Biochemist: The target is 2-amino-4-hydroxy-6-hydroxymethyldihydropteridine diphosphokinase, a folate biosynthesis enzyme from Acinetobacter. Its site is mostly loops, with contributions from strands and helices.

The target sequence is: MNATVTCYLLALASNQQPHQYFQFARSALAQLGRVHWSKVYLIPCRDSIGADYWNAACLLESQLSAKQMQQWSKELEQQAGRIRPSHCITLDVDVIAWGNNLQQLNFNSRKMPLPLDVRIPLQDVGVKLQPQKIQHPYPCWNIDMLD

The starting design, a helical minibinder of 75 residues, is: MSEEAKEQIKLFKEFFKKDKAYYFRVLENFLKNFGGRITKKMLEKIKRDSPDLYEALEEFAKEKGFKDFYEYIKR

Structural biologist: However plausible they seem, the structures and binding effects here are all computed, not measured.

Biochemist: What does changing the binder's aspartate 49 to serine do?

Structural biologist: Predicted affinity is lower. Asp49, in helix 3, only grazes the target's Lys39 and Asn142, and the serine design has no reliable placement, so the contacts don't explain the loss.

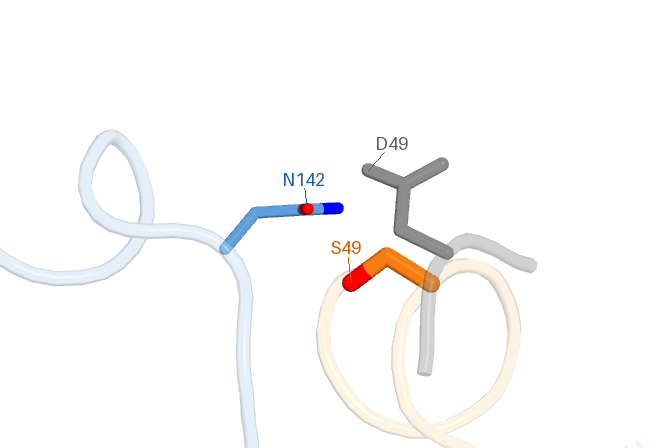
Aspartate 49 to serine near target Asn142, with the old side chain gray, the new one orange and target residues blue. Dashes in these pictures mark polar contacts in a single prediction; the text follows the consensus of the predictions, so the two can differ.

Biochemist: And leucine 11 to glutamate?

Structural biologist: That gives much lower predicted affinity. Leu11, in helix 1, rests against target Gln135, while the new design finds no dependable binding arrangement. A charge may be costly where a nonpolar side chain meets the target.

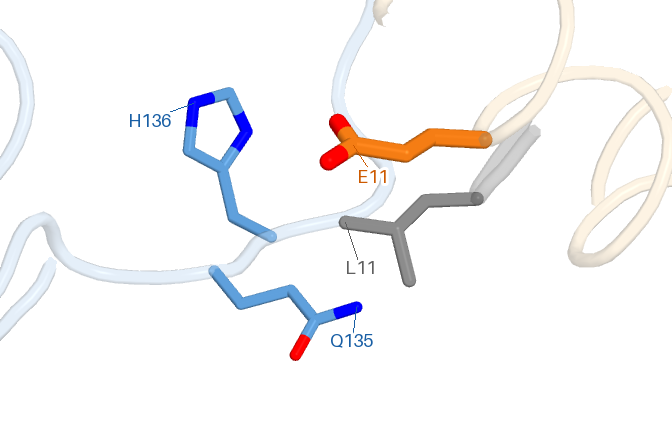
Leucine 11 to glutamate, with target Gln135 and His136.

Biochemist: What about tyrosine 22 to glutamate together with asparagine 29 to threonine?

Structural biologist: Predicted affinity is much higher, and this becomes the parent sequence on which designs are built. Both positions are in helix 2. Tyr22 lies against target Pro44, which Glu22 hardly reaches. Asn29 has no lasting contact, whereas Thr29 meets target Leu42 and Asp52 and hydrogen-bonds to the latter. Binder Phe12 also gains contact with target Pro137 and Tyr138, and binder Asn33 a hydrogen bond to target Trp54. Threonine's methyl and hydroxyl plausibly suit this mixed nonpolar and acidic patch, but neither replacement can take sole credit.

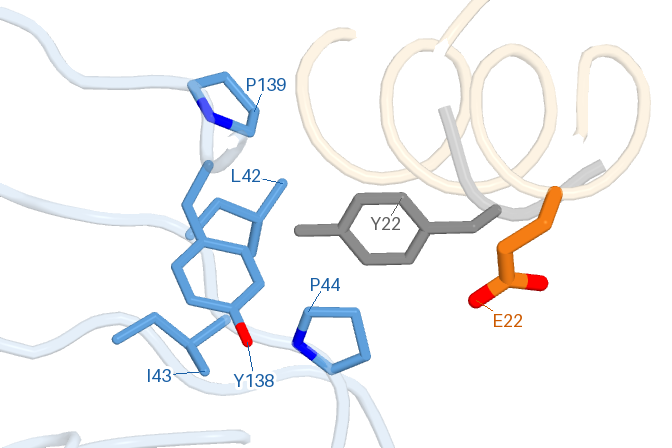
Tyrosine 22 to glutamate, with target Leu42, Pro44, Tyr138 and Pro139.

Biochemist: How does valine 26 to leucine fare?

Structural biologist: It has higher predicted affinity and is carried forward. In helix 2, Val26 touches target Leu42 and Pro139. Leu26 keeps both and adds target Pro44, so the longer side chain probably fills this nonpolar space better. Binder Leu53 also regains a contact with target Trp141 that the previous design lacks.

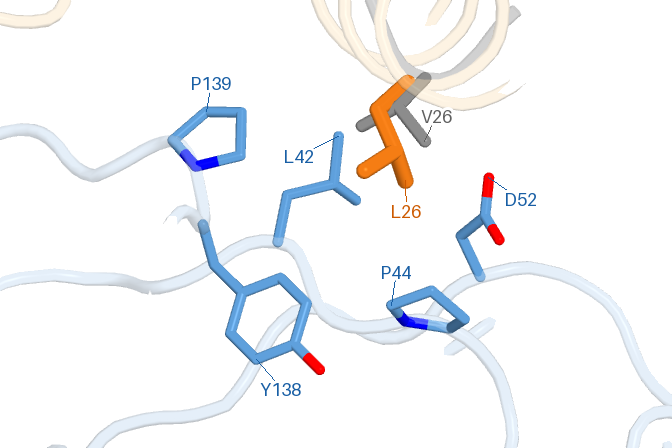
Valine 26 to leucine among target Leu42, Pro44, Asp52 and Pro139.

Biochemist: And leucine 53 to isoleucine?

Structural biologist: Predicted affinity is far lower. Leu53 reaches target Trp141 from helix 4, and with isoleucine the binder cannot be placed with confidence. The two residues are the same size, so branching nearer the backbone may spoil the fit or the helix.

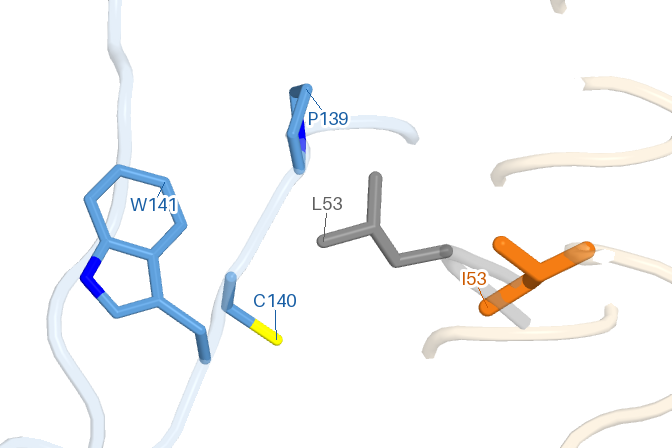
Leucine 53 to isoleucine, overlaid on the parent's pose, with target Pro139, Cys140 and Trp141.

Biochemist: What happens with asparagine 33 to aspartate?

Structural biologist: Predicted affinity is essentially unchanged, so the parent sequence keeps Asn33. Either residue, from helix 2, contacts target Pro18 and Trp54 and hydrogen-bonds to the tryptophan, probably because both offer an acceptor oxygen on a similar frame. Binder Lys45 loses a salt bridge to target Asp147, and binder Asp49 a backbone hydrogen bond to target Lys39, without evident cost.

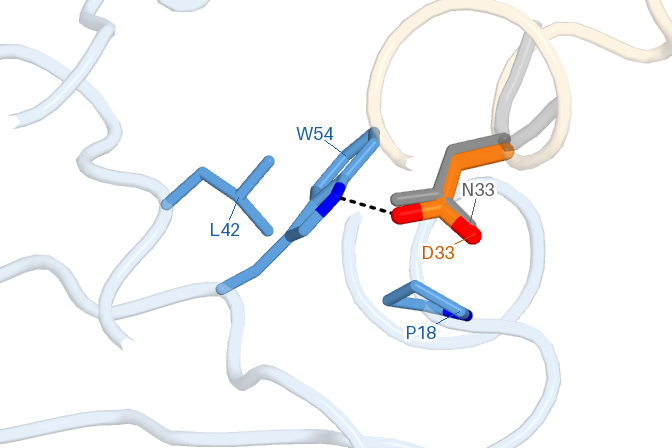
Asparagine 33 to aspartate, with target Pro18, Leu42 and Trp54.

Biochemist: How about glutamate 22 to tyrosine with aspartate 49 to serine?

Structural biologist: The pair lowers predicted affinity. Tyr22 restores the packing against target Pro44. Ser49 keeps the backbone hydrogen bond to target Lys39 and removes a like charge near target Asp144, but loses contact with target Asn142. The binder's Lys45 and Arg48 also lose salt bridges to the target's Asp147 and Asp144, respectively. Those losses may outweigh the gains, though the replacements aren't separated here.

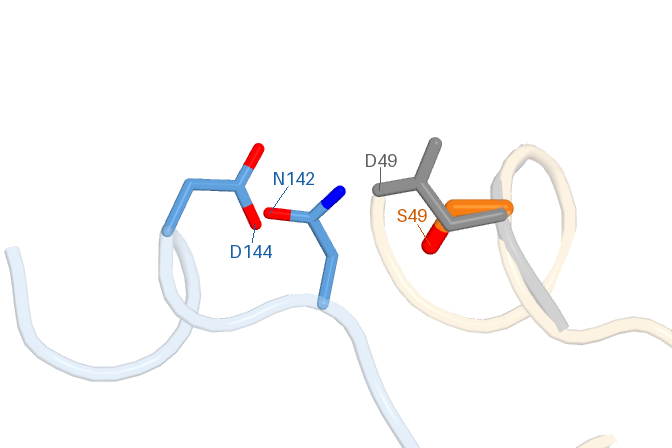
Aspartate 49 to serine beside target Asn142 and Asp144.

Biochemist: And leucine 11 to valine with isoleucine 73 to leucine?

Structural biologist: Predicted affinity stays about level, and neither is kept. Val11 meets target Gln135 as leucine does, while position 73, in helix 5, has no persistent target contact either way. Given the glutamate result, nonpolar character may matter more than length at position 11.

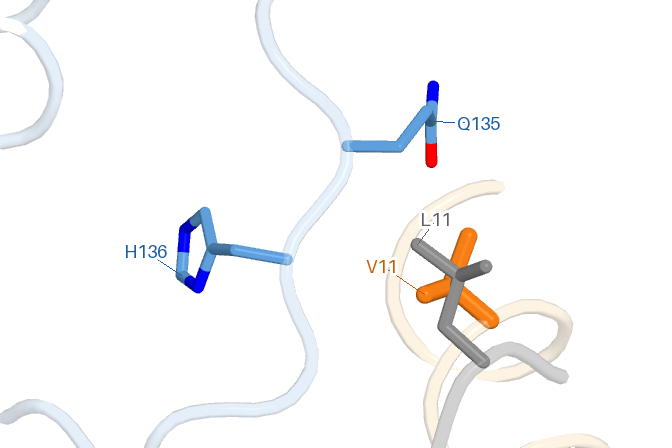
Leucine 11 to valine, with target Gln135 and His136.

Biochemist: What comes of threonine 29 to serine plus glutamate 44 to arginine?

Structural biologist: Lower predicted affinity. Ser29 still hydrogen-bonds to target Asp52 but loses threonine's packing against that residue and target Leu42. Binder position 44, in helix 3, makes no stable contact before or after. Other losses include binder Asn33's hydrogen bond to target Trp54 and binder Leu53's contact with target Trp141. The missing methyl is a plausible cause, although the charge reversal could contribute.

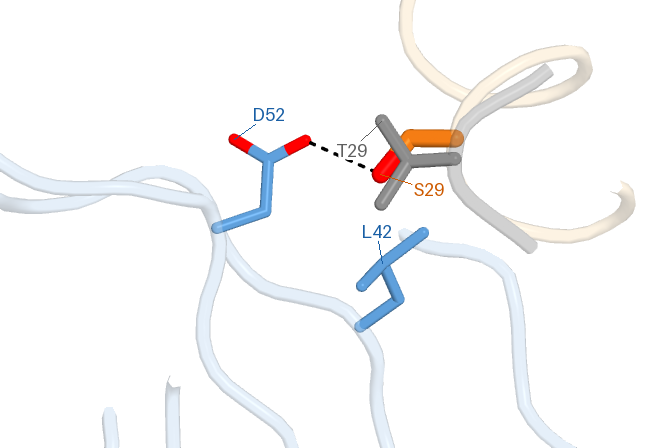
Threonine 29 to serine beside target Leu42 and Asp52.

Biochemist: What does phenylalanine 30 to tyrosine do?

Structural biologist: It makes predicted affinity much lower. Phe30, in helix 2, lies against target Trp141, and the tyrosine design yields no trustworthy complex. This nonpolar spot may offer the added hydroxyl neither room nor a partner.

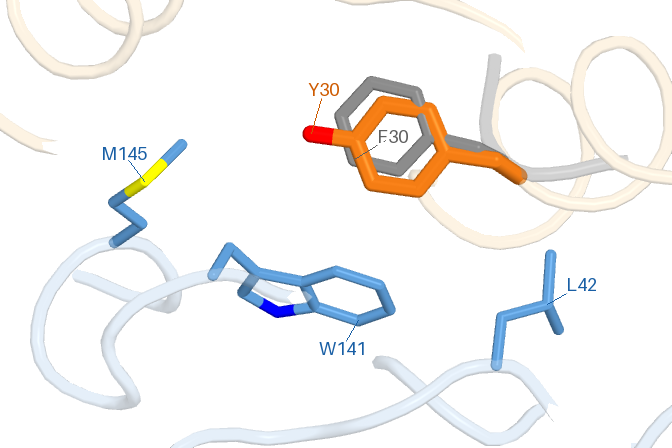
Phenylalanine 30 to tyrosine, with target Leu42, Trp141 and Met145.

Biochemist: And arginine 25 to glutamine?

Structural biologist: Predicted affinity is sharply lower. Arg25, in helix 2, forms a salt bridge with target Asp52. Neutral glutamine cannot supply that charge pairing, which may be why the binder's placement becomes uncertain.

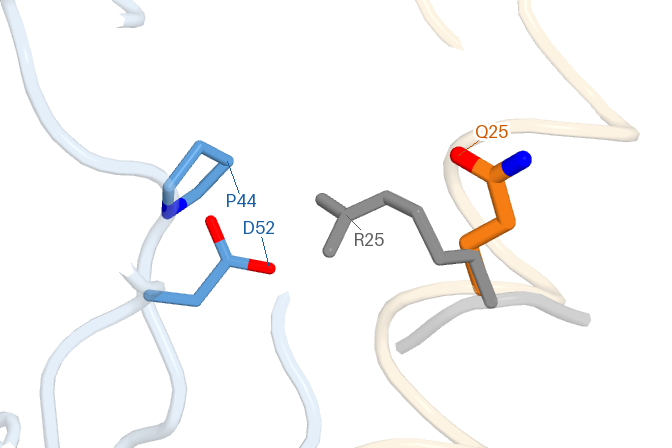
Arginine 25 to glutamine near target Pro44 and Asp52.

Biochemist: What about arginine 25 to asparagine?

Structural biologist: Here too predicted affinity is far lower than the parent's, with no reliable arrangement to inspect. Two amides of different lengths give the same outcome, suggesting that pairing with target Asp52 takes arginine's charge, its reach, or both.

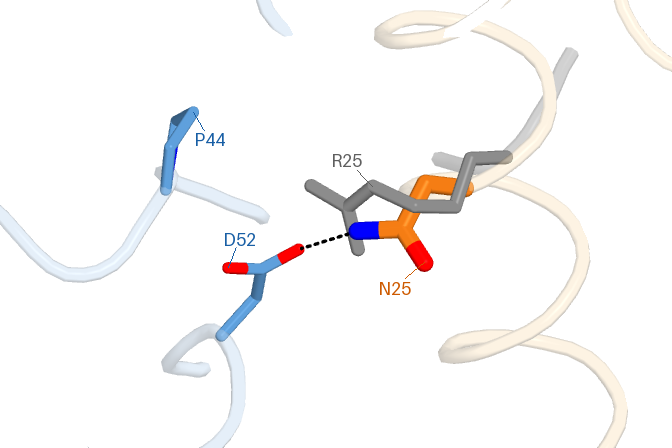
Arginine 25 to asparagine near target Pro44 and Asp52.

Biochemist: How does phenylalanine 24 to methionine fare?

Structural biologist: Predicted affinity is higher, and Met24 joins the parent sequence. Neither residue at this helix 2 position has a lasting target contact. Binder Leu27 gains contact with target Pro139, while binder Arg48 and Asp49 lose links to target Asp144, Lys39 and Asn142. Flexible methionine might let the helix settle differently, but the contacts give no clear explanation.

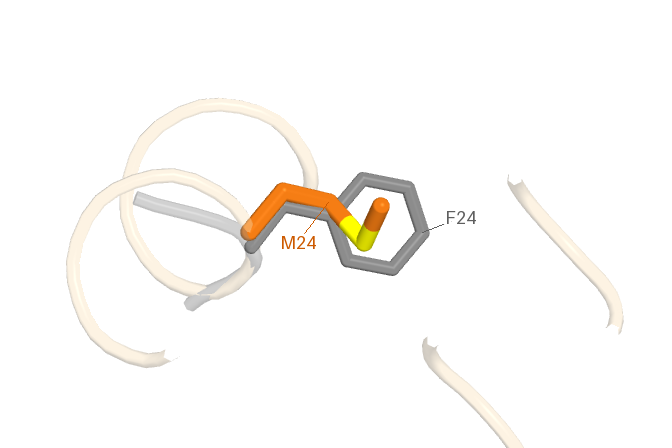
Phenylalanine 24 to methionine, with no target residue near enough to draw.

Biochemist: And alanine 5 to tyrosine with threonine 29 to asparagine?

Structural biologist: This design has lower predicted affinity. In helix 1, Ala5 has no consistent contact and Tyr5 merely brushes target Lys39. Asn29 keeps the packing and hydrogen bond with target Asp52 but loses target Leu42. Binder Asn33 loses its hydrogen bond to target Trp54, and contacts rearrange around target Met145 and Leu146. That again suggests a role for threonine's methyl, without isolating it.

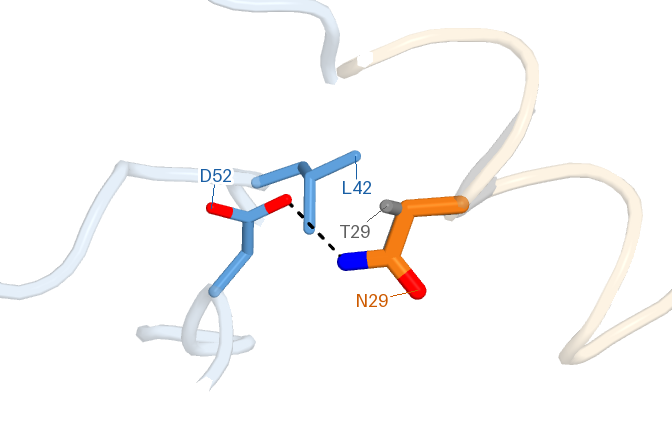
Threonine 29 to asparagine beside target Leu42 and Asp52.

Biochemist: What about leucine 26 to methionine with phenylalanine 30 to aspartate?

Structural biologist: Together they give much lower predicted affinity. In the parent, Leu26 sits among target Leu42, Pro44, Asp52 and Pro139, and Phe30 against target Trp141. The new design has no convincing placement. Trading an aromatic ring for a small charged group is a likely cause, though methionine may share the blame.

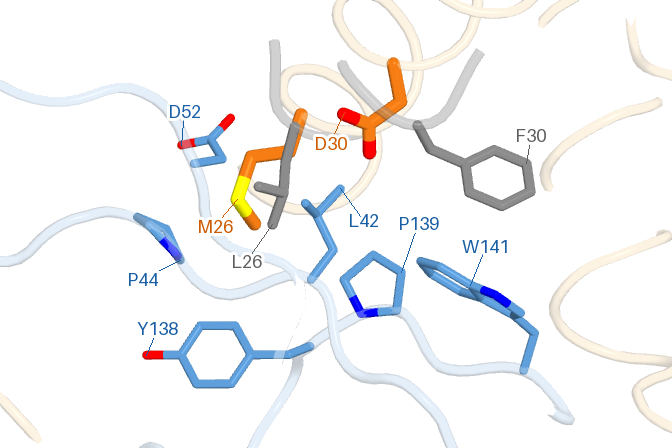
Leucine 26 to methionine and phenylalanine 30 to aspartate, overlaid on the parent's pose, with target Leu42, Pro44, Pro139 and Trp141.

Biochemist: And glutamine 8 to phenylalanine?

Structural biologist: Predicted affinity comes out far lower. Gln8, in helix 1, hydrogen-bonds to the backbone of target His136, whereas Phe8 only skims target His136 and Tyr138. The ring cannot make that bond and apparently offers little packing in return.

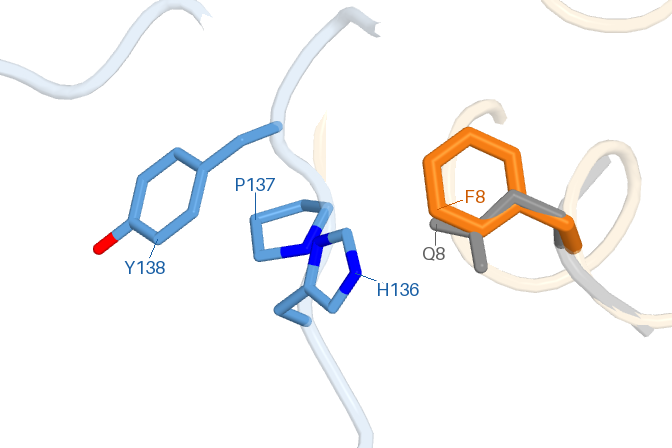
Glutamine 8 to phenylalanine, with target His136, Pro137 and Tyr138.

Biochemist: Which design is best overall?

Structural biologist: The one combining tyrosine 22 to glutamate, phenylalanine 24 to methionine, valine 26 to leucine and asparagine 29 to threonine. Its predicted affinity is much higher than the starting design's, and its interface is modelled with confidence.

Its sequence is: MSEEAKEQIKLFKEFFKKDKAEYMRLLETFLKNFGGRITKKMLEKIKRDSPDLYEALEEFAKEKGFKDFYEYIKR

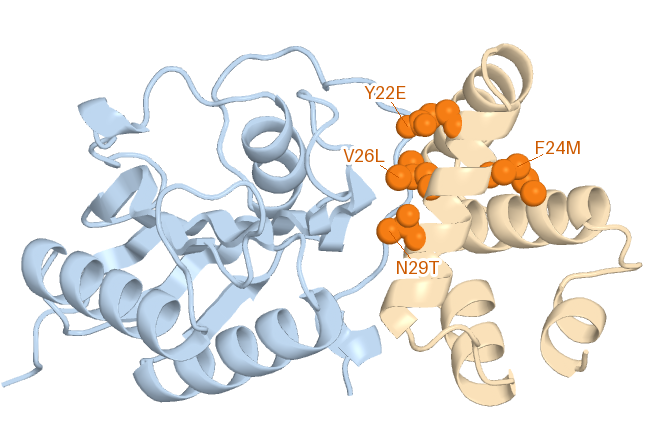
The whole final complex, with the target pale blue, the binder pale orange and side chains that differ from the start as orange spheres.

Biochemist: So what does this target want from a binder?

Structural biologist: The predictions favor a closely fitted nonpolar center: binder Leu26 among target Leu42, Pro44 and Pro139, and binder Phe30 and Leu53 against target Trp141. Binder Phe34, Met42 and Ile46 cover target Met145, although no replacement tests them.

Around that center, they favor binder Gln8 bonding to the backbone of target His136, binder Arg25 pairing with target Asp52, and probably binder Thr29 spanning target Asp52 and Leu42. Binder position 11 appears to accept leucine or valine, and position 33 asparagine or aspartate. Met24 is favored despite lacking a direct contact.

On the binder, they argue against acidic residues at 11 and probably 30, tyrosine at 30, isoleucine at 53, neutral amides at 25, phenylalanine at 8 and serine at 49. Near target Trp141 especially, even a conservative replacement can carry a large predicted cost.